The target is a phage tail protein from Enterobacterales, possibly a single domain of the full protein. The site spans two helical stretches and the strands and loops beside them, and the binder is an antibody Fv. All structures and outcomes here are predictions from modelling, and none has been checked by experiment.

Target sequence: MNIYFYSASMNQFYPTVLLDAYRANGVLPDDIKPVDDDMALEFLGVPPEGMKRVVGSNGLPTWGMAN

Starting Fv: VH: EVQLVESGGGLVQPGGSLRLSCAASGFTSLSSITNWVRQAPGKGLEWVGEILTTSEISTTHYAESVKGRFTISRDDSKNSLYLQMNSLKTEDTAVYYCARLYFELDPETGRFISKLPWGQGTTVTVSS VL: DIVMTQTPLSLSVTPGQPASISCKSSQSLLDTDGNTLLNWVLQKPGQSPQRLIYEASNRDSGVPDRFSGSGSGTDFTLKISRVEAEDVGVYYCMQLLLRATFGQGTKLEIK

In silico complex, binder last:
């Protein structure tokens, strides 16, 4: 069940309801993949203190240290 | 503009079944999330379920209180969505609305602006 | 599920006076792209719900400018600068991030 797709190259989420529109306007990355809703909710949310969303070694979002 | 009309409400006994329709008019080929929302007499709004549709994707989700009893389906040829309600309980008595989230491009800003039309509702009464 | 909590649940207002309704979410509705997925919906007596505000602060087409929304993260406010008789009804905050959920509603009445 996937309300969002994630692009590792952009470190960004793309709402599933907008995928066709993004594709038509040439702004949809080629590397999007579906993500669990729980993952999307966590990493769209407020980062833990001193952290930011980064791309993990598995190509999925994770928390890393904010510089 | 998209307009929505619900129909199919009525009086049914507990354990019975009913199928509601949400008919859309206007430009309806857009990707969207359509929500079924109900309101019991004198109560607030309660989300029942949704169907997300794109050119490639069609998925449904349900509130825990209706999961296994209610099913959302679509008929693109009629621009319609259905809520099949089985094993109805007195607690299911409500006005049922469909509300559709979709997006339009604003040509002046280049941003997508959400729209959320609601239908007028259809009444379901579950009573012995 | 994301829980939405409204206060007050009931409001009685003299015409021409301001009104304010608070909504809190159980988690942030601000995504890291800066979008806030919070809507305000009004249900007038005998009518279906209709959206007033999207993305916390943007008025839908045809909504009078006496309605304003503000807030971010988890705390949101709907204000009516001067309440008119046509503003009576039940106001709901609503999140659209995942599986739409609603606040309990705030009934606005004219006293």
């Amino acid at each position: 069940m996937n309300i969002y797709f994630y692009s590792a190259s952009m470190n960004q989420f793309y709402p599933t309801v907008l995928l066709d529109a993004y594709r038509a306007n040439g702004v949809l990355p080629d590397d999007i993949k579906p993500v669990d809703d729980d993952m999307a909710l966590e990493f769209l949310g407020v980062p833990p203190e001193g952290m930011k969303r980064v791309v993990g070694s598995n190509g999925l979002p994770t928390w890393g240290m904010a510089n | 503009e998209v307009q929505l009309v619900e129909s199919g409400g009525g009086l049914v006994q507990p354990g019975g079944s009913l199928r509601l329709s949400c008919a859309a008019s206007g430009f309806t080929s857009l990707s969207s999330i359509t929500n079924w929302v109900r309101q019991a007499p004198g109560k607030g709004l309660e989300w029942v379920g949704e169907i997300l549709t794109t050119s490639e994707i069609s998925t449904t989700h349900y509130a825990e209180s209706v999961k296994g009893r209610f099913t959302i389906s679509r008929d693109d040829s009629k621009n319609s969505l259905y809520l099949q309600m089985n094993s109805l309980k007195t607690e299911d008595t409500a006005v049922y609305y469909c509300a559709r989230l979709y997006f339009e491009l604003d040509p002046e800003t280049g941003r997508f602006i959400s729209k959320l039309p609601w239908g007028q509702g259809t009444t379901v009464t579950v009573s012995s | 599920d994301i829980v939405m909590t409204q206060t007050p649940l009931s409001l009685s207002v003299t015409p021409g006076q301001p009104a304010s309704i608070s909504c809190k979410s159980s988690q942030s509705l601000l995504d890291t792209d800066g979008n806030t997925l919070l809507n305000w919906v009004l249900q007038k007596p005998g009518q279906s719900p209709q959206r007033l505000i999207y993305e916390a602060s943007n008025r839908d087409s045809g909504v009078p400018d006496r309605f304003s929304g503000s807030g971010s993260g988890t705390d949101f406010t709907l204000k009516i600068s001067r309440v008119e008789a046509e503003d009576v009804g039940v106001y709901y905050c609503m999140q659209l991030l995942l599986r739409a959920t609603f606040g309990q509603g705030t009934k606005l009445e004219i006293k």

Numbering is sequential along each chain. Fv residues are marked heavy or light, and all others belong to the target. At the start, the heavy chain lies mainly against the helix carrying Thr16 to Ala21, while the light chain reaches Ile3, Asp37, Leu41 and Leu44. Each candidate is made from, and compared with, the baseline, meaning the best design so far.

## Candidate 1: light p.Leu98Gly

Light Leu98 in CDR-L3 rests against Ile3, Asp37 and Leu41, and glycine removes its side chain. Computed binding goes down, so leucine stays. The variant cannot be placed reliably on the target, but lost nonpolar packing is a plausible cause.

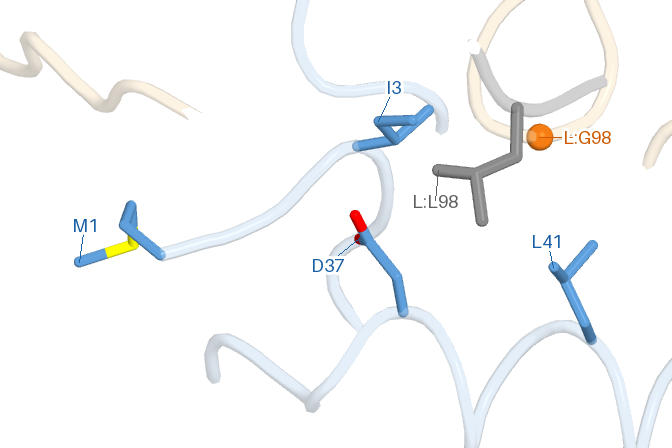
Light p.Leu98Gly, with the old residue in gray, the new one in orange and target Met1, Ile3, Asp37 and Leu41 in blue. Throughout, dashed lines are the polar contacts of just the one model drawn; only those that persist from model to model count as bonds in the text.

## Candidate 2: light p.Asp31Phe

Phenylalanine replaces light Asp31, a CDR-L1 residue that only grazes Leu44. The mutation is predicted to stabilize the complex and enters the baseline. The ring lies against Tyr4, Phe13, Pro15 and Leu44, and neighbouring light Thr32 gains a hydrogen bond to Gln12. This largely nonpolar patch probably suits a ring better than a carboxylate, which is costly to take out of water.

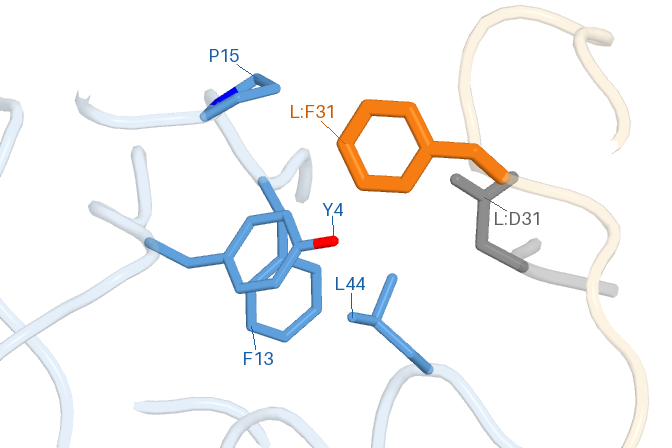
Light p.Asp31Phe with target Tyr4, Phe13, Pro15 and Leu44.

## Candidate 3: light p.Thr32Gly

Light Thr32, hydrogen-bonded to Gln12, becomes glycine. This lowers computed binding, and the baseline keeps threonine. Glycine makes no consistent contact with the target. The missing bond likely matters, and a more flexible loop may add to the cost.

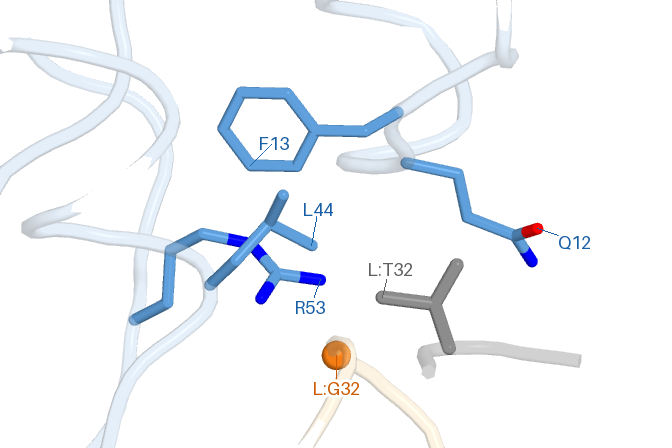
Light p.Thr32Gly with target Gln12, Phe13, Leu44 and Arg53.

## Candidate 4: heavy p.Phe103Glu

In CDR-H3, heavy Phe103 covers Val17 and Leu18. Glutamate in its place is predicted to destabilize the complex severely and is dropped. The new contacts are uncertain, but a charge facing aliphatic side chains would presumably lose water without finding a partner.

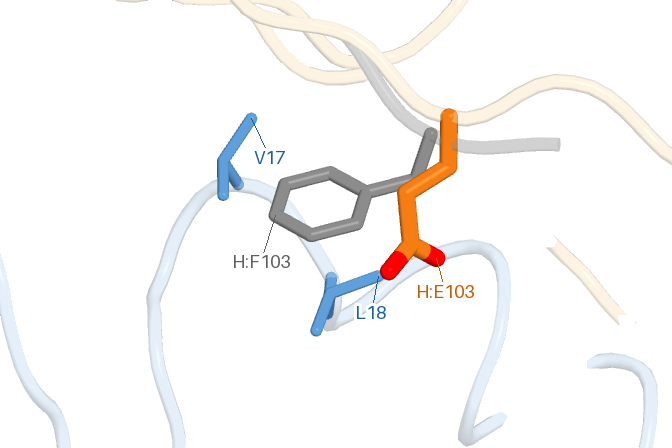
Heavy p.Phe103Glu, laid onto the baseline's pose, with target Val17 and Leu18.

## Candidate 5: light p.Gln27Arg

Arginine replaces light Gln27 in CDR-L1, which touches Leu41 and hydrogen-bonds to its backbone. Computed binding is about level, so glutamine remains. Arginine still touches Leu41 but lacks the bond. Elsewhere, heavy Ile57 leaves Thr16, heavy His61 leaves Ile3 and light Phe31 leaves Phe13. The contacts do not explain why these losses cost so little.

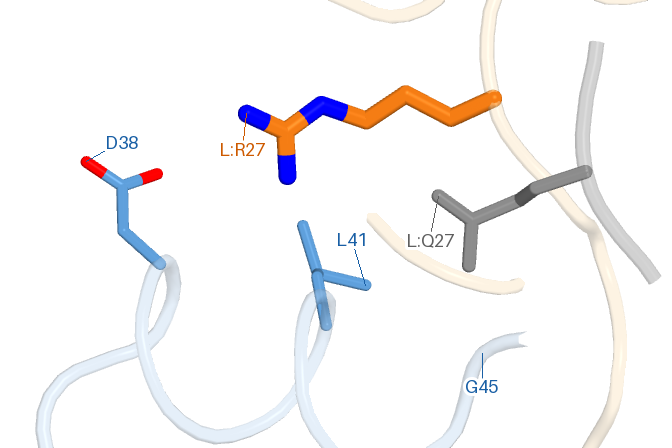
Light p.Gln27Arg with target Asp38, Leu41 and Gly45.

## Candidate 6: heavy p.Ser55Asn

Heavy Ser55 in CDR-H2 hydrogen-bonds to Asp20 through its backbone and its hydroxyl. With asparagine there, computed binding falls sharply, and serine is retained. No dependable structure emerges for this complex. The longer amide may be unable to reproduce serine's close fit around the carboxylate.

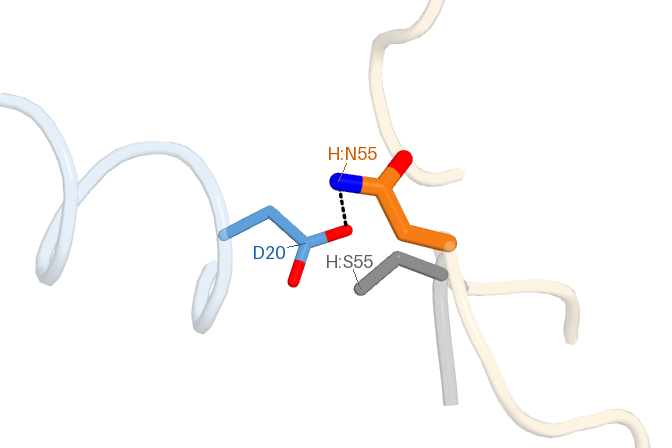
Heavy p.Ser55Asn with target Asp20.

## Candidate 7: heavy p.Phe103Tyr

This mutation adds a hydroxyl to heavy Phe103, the ring over Val17 and Leu18. Computed binding goes up, making this the new baseline. Tyrosine meets the same residues and shows no new hydrogen bond to the target, so the contacts leave the gain unexplained.

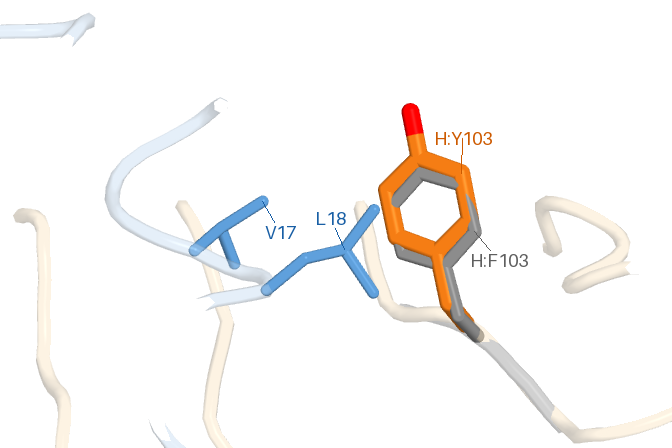
Heavy p.Phe103Tyr with target Val17 and Leu18.

## Candidate 8: heavy p.Ser55Asn

Heavy Ser55, still bonded to Asp20, again becomes asparagine, now alongside heavy Tyr103. The prediction is a strongly destabilized complex, and the baseline stands. Asparagine only brushes Asp20 and the hydrogen bonds are gone, although heavy Leu52 picks up Val17. This supports the idea that serine's short reach suits Asp20.

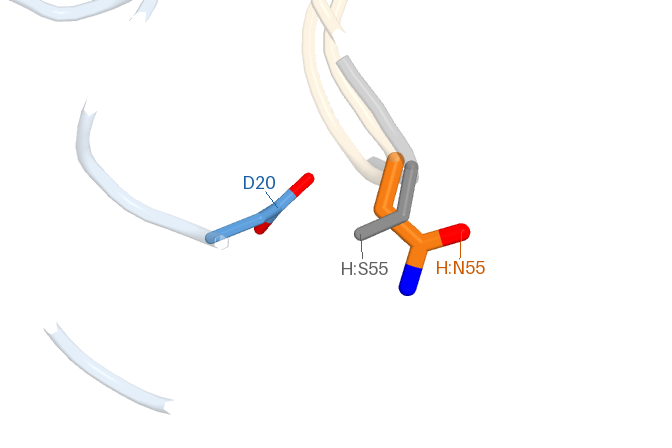
Heavy p.Ser55Asn shown beside target Asp20.

## Candidate 9: light p.Thr32Asp

Aspartate brings a negative charge to light position 32, where threonine bonds to Gln12. It is predicted to stabilize the complex and is carried forward. The Gln12 bond gives way to a hydrogen bond with the Phe13 backbone and a salt bridge with Arg53. The carboxylate probably pays off because it has both a donor and an opposite charge within reach.

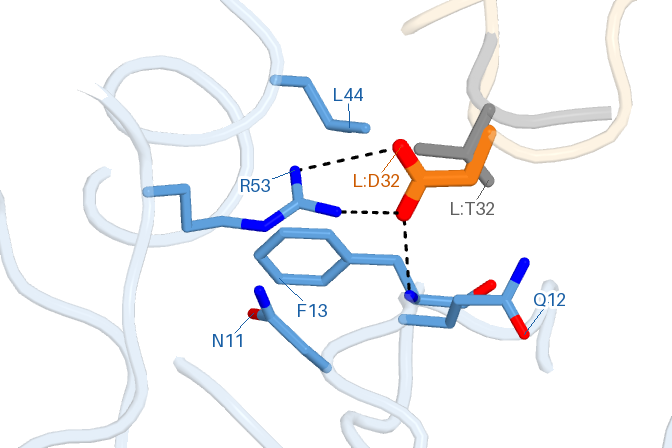
Light p.Thr32Asp with target Gln12, Phe13 and Arg53.

## Candidate 10: light p.Leu98Met

Light Leu98, against Ile3, Asp37 and Leu41, changes to methionine. Computed binding rises, and the baseline takes the mutation. Methionine keeps Asp37 and Leu41 and trades Ile3 for Tyr4 and Ala40. Light Leu97 also regains contact with Leu44, while heavy Leu52 loses Ile3. A flexible, unbranched nonpolar chain may follow this surface better than a forked one.

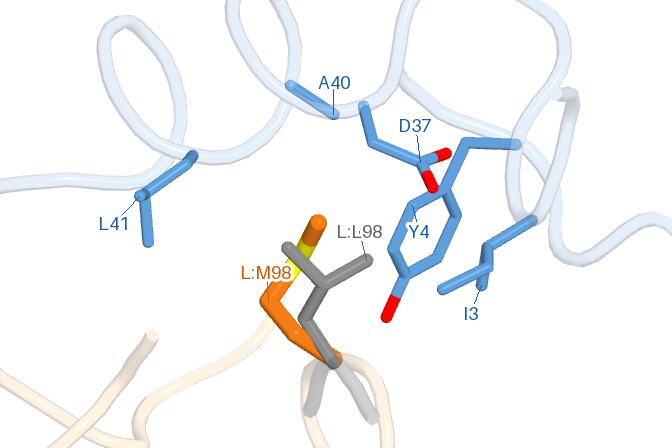
Light p.Leu98Met with target Ile3, Tyr4, Asp37, Ala40 and Leu41.

## Candidate 11: light p.Phe31Ile

Isoleucine replaces light Phe31, which spans Tyr4, Phe13, Pro15 and Leu44. The complex is predicted to be less stable, so the ring stays. Isoleucine reaches only Tyr4, and light Leu97 loses Leu44. Heavy His61 and light Met98 now touch Ile3, and light Asp32 touches Gln12, but these gains apparently cannot offset a side chain too short to cover the patch.

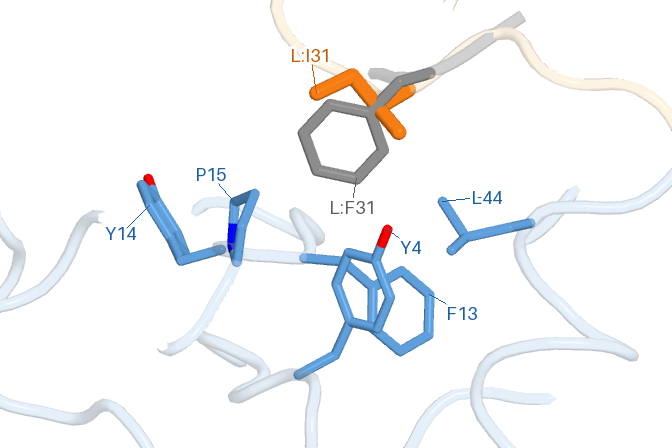
Light p.Phe31Ile with target Tyr4, Phe13, Pro15 and Leu44.

## Candidate 12: light p.Phe31Leu

Light Phe31, on the same nonpolar patch, now becomes leucine. Computed binding drops, and the mutation is set aside. Leucine holds Tyr4 and Leu44 but misses Phe13 and Pro15. Light Leu97 again loses Leu44, while heavy Leu52 and heavy His61 gain Ile3 and light Asp32 gains Gln12. Being nonpolar seems insufficient without the breadth of the phenyl ring.

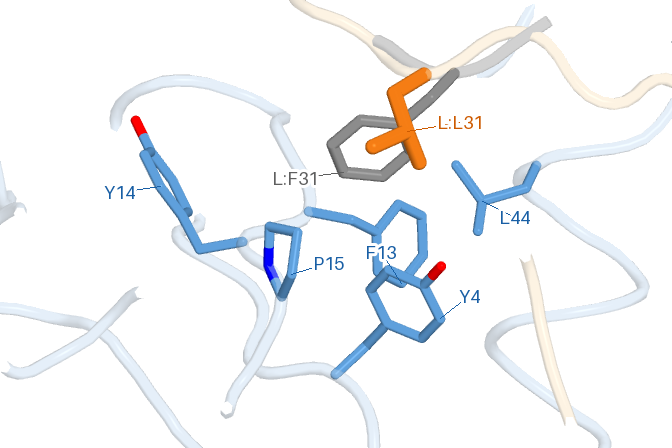
Light p.Phe31Leu with target Tyr4, Phe13, Pro15 and Leu44.

## Candidate 13: heavy p.Ile57Tyr

Heavy Ile57 in CDR-H2 sits against Phe5 and Thr16. Changing it to tyrosine leaves computed binding essentially unchanged, and isoleucine stays. Tyrosine makes only a glancing contact with Thr16, which suggests that packing at this position contributes little.

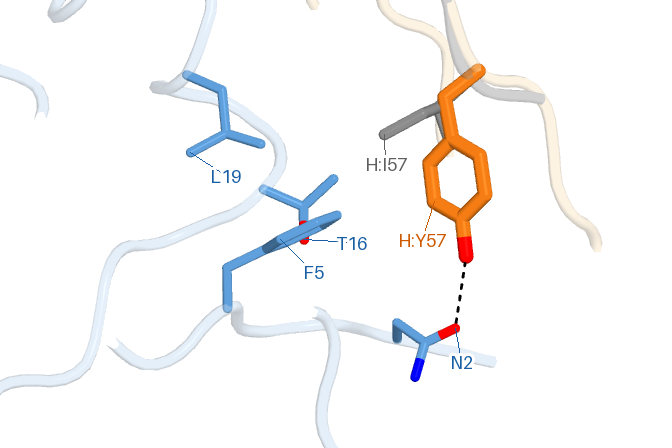
Heavy p.Ile57Tyr with target Asn2, Phe5, Thr16 and Leu19.

## Candidate 14: heavy p.Tyr103Asn

Asparagine replaces heavy Tyr103 over Val17 and Leu18. It is predicted to destabilize the complex and is not kept. The amide touches Leu18 alone, and heavy Phe112 loses its own contact with Leu18. A small polar residue likely leaves too much of this helix face uncovered.

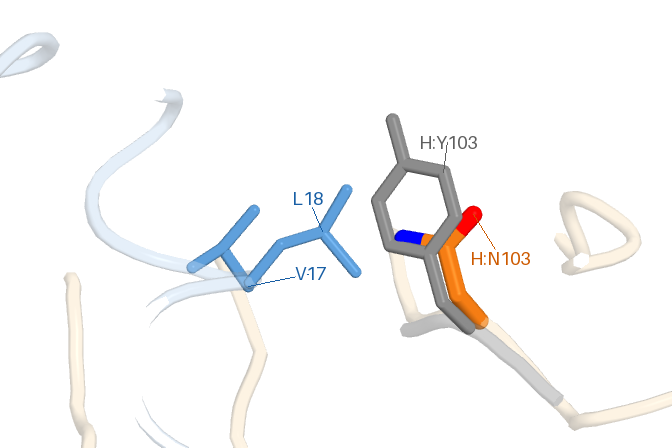
Heavy p.Tyr103Asn with target Val17 and Leu18.

## Candidate 15: light p.Phe31Trp

Tryptophan offers a larger ring system where light Phe31 meets Tyr4, Phe13, Pro15 and Leu44. Computed binding goes down steeply, so phenylalanine remains. The indole keeps only Tyr4 and Pro15, though light Asp32 gains Gln12 and light Met98 gains Ile3. It is probably too bulky to seat as the phenyl ring does.

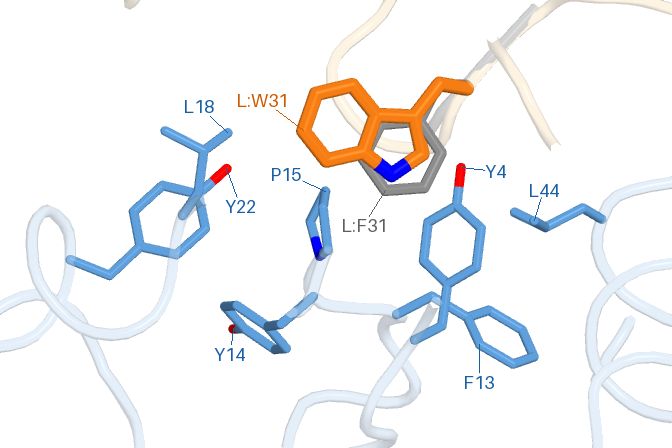
Light p.Phe31Trp with target Tyr4, Phe13, Pro15 and Leu44.

## Candidate 16: light p.Asp32Tyr

Light Asp32, partner of Arg53 and the Phe13 backbone, becomes tyrosine. A large destabilization is predicted, and the baseline keeps aspartate. Tyrosine simply leans on Gln12, with neither the salt bridge nor the hydrogen bond. Their loss is the likely cause, perhaps compounded by the ring's bulk.

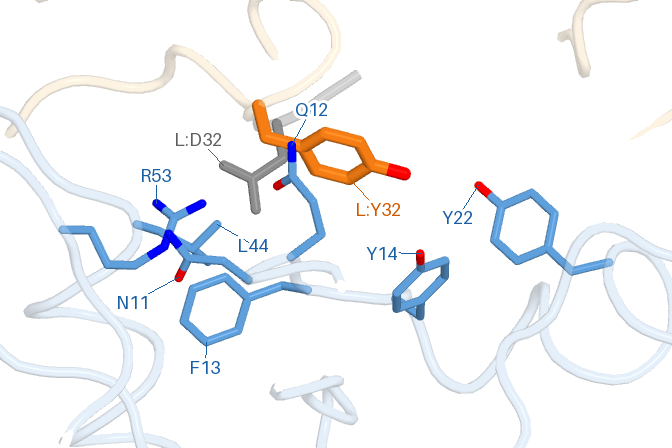
Light p.Asp32Tyr with target Gln12, Phe13 and Arg53.

## Candidate 17: light p.Met98Lys

Lysine, also long and unbranched, replaces light Met98 among Tyr4, Asp37, Ala40 and Leu41. Computed binding is far lower, and methionine stays. The modelled arrangement is too uncertain to give contacts. Burying a charge in mostly nonpolar surroundings may cost more than nearby Asp37 can repay.

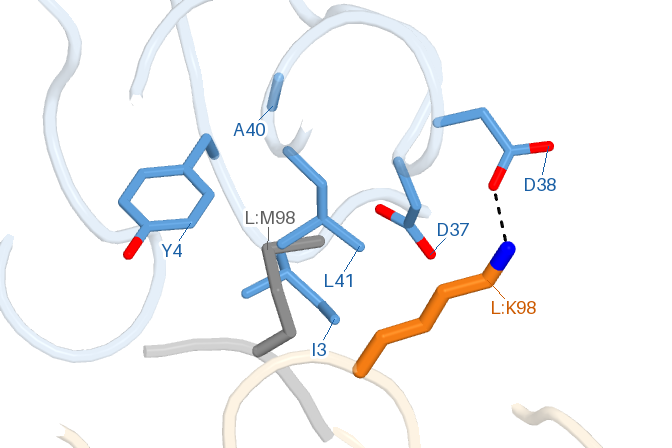
Light p.Met98Lys with target Tyr4, Asp37, Ala40 and Leu41.

## Candidate 18: heavy p.Tyr103Phe

Heavy Tyr103, on Val17 and Leu18, returns to phenylalanine. Predicted stability hardly moves, and the baseline retains tyrosine. Phenylalanine covers the same residues, and light Met98 gains Ile3. The advantage of tyrosine in candidate 7 does not show in this background, so the ring seems to matter more than the hydroxyl.

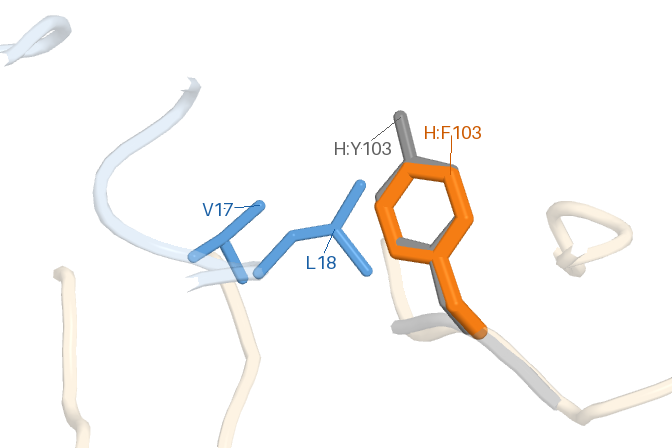
Heavy p.Tyr103Phe with target Val17 and Leu18.

## What the predictions favor

The best design is candidate 10, which carries heavy p.Phe103Tyr together with light p.Asp31Phe, p.Thr32Asp and p.Leu98Met. Its computed binding is far above that of the starting Fv, and its interface is modelled with confidence.

Final Fv: VH: EVQLVESGGGLVQPGGSLRLSCAASGFTSLSSITNWVRQAPGKGLEWVGEILTTSEISTTHYAESVKGRFTISRDDSKNSLYLQMNSLKTEDTAVYYCARLYYELDPETGRFISKLPWGQGTTVTVSS VL: DIVMTQTPLSLSVTPGQPASISCKSSQSLLFDDGNTLLNWVLQKPGQSPQRLIYEASNRDSGVPDRFSGSGSGTDFTLKISRVEAEDVGVYYCMQLLMRATFGQGTKLEIK

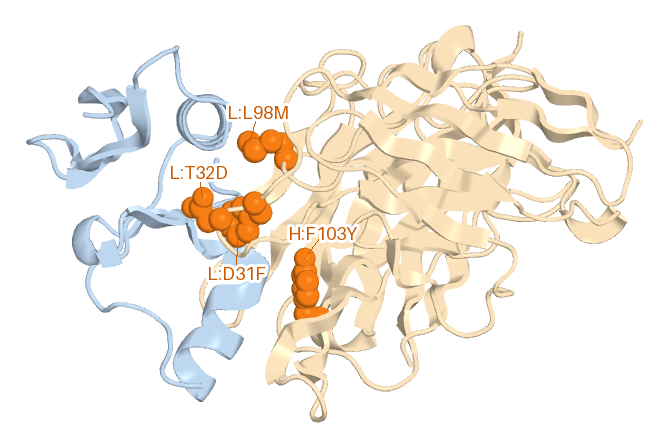
The whole final complex, with the target in pale blue, the Fv in pale orange and the side chains that differ from the start as orange spheres.

On the light chain, the predictions favor phenylalanine at position 31 to cover Tyr4, Phe13, Pro15 and Leu44, and aspartate at 32 to meet Arg53 and the Phe13 backbone. At light 98 they favor a long, flexible nonpolar side chain, methionine, against Tyr4 and the helix bearing Leu41.

On the heavy chain, they favor an aromatic ring at position 103 over Val17 and Leu18, either tyrosine or phenylalanine, and serine at 55 to hydrogen-bond with Asp20. Heavy 57 and light 27 appear more tolerant, though that rests on a single substitution at each.

The predictions argue against charges at the nonpolar contacts, such as glutamate at heavy 103, aspartate at light 31 and lysine at light 98. They also disfavor larger residues where the fit seems close: tryptophan at light 31, tyrosine at light 32 and asparagine at heavy 55. Smaller residues lower computed binding too, as with glycine at light 32 or 98, isoleucine or leucine at light 31 and asparagine at heavy 103.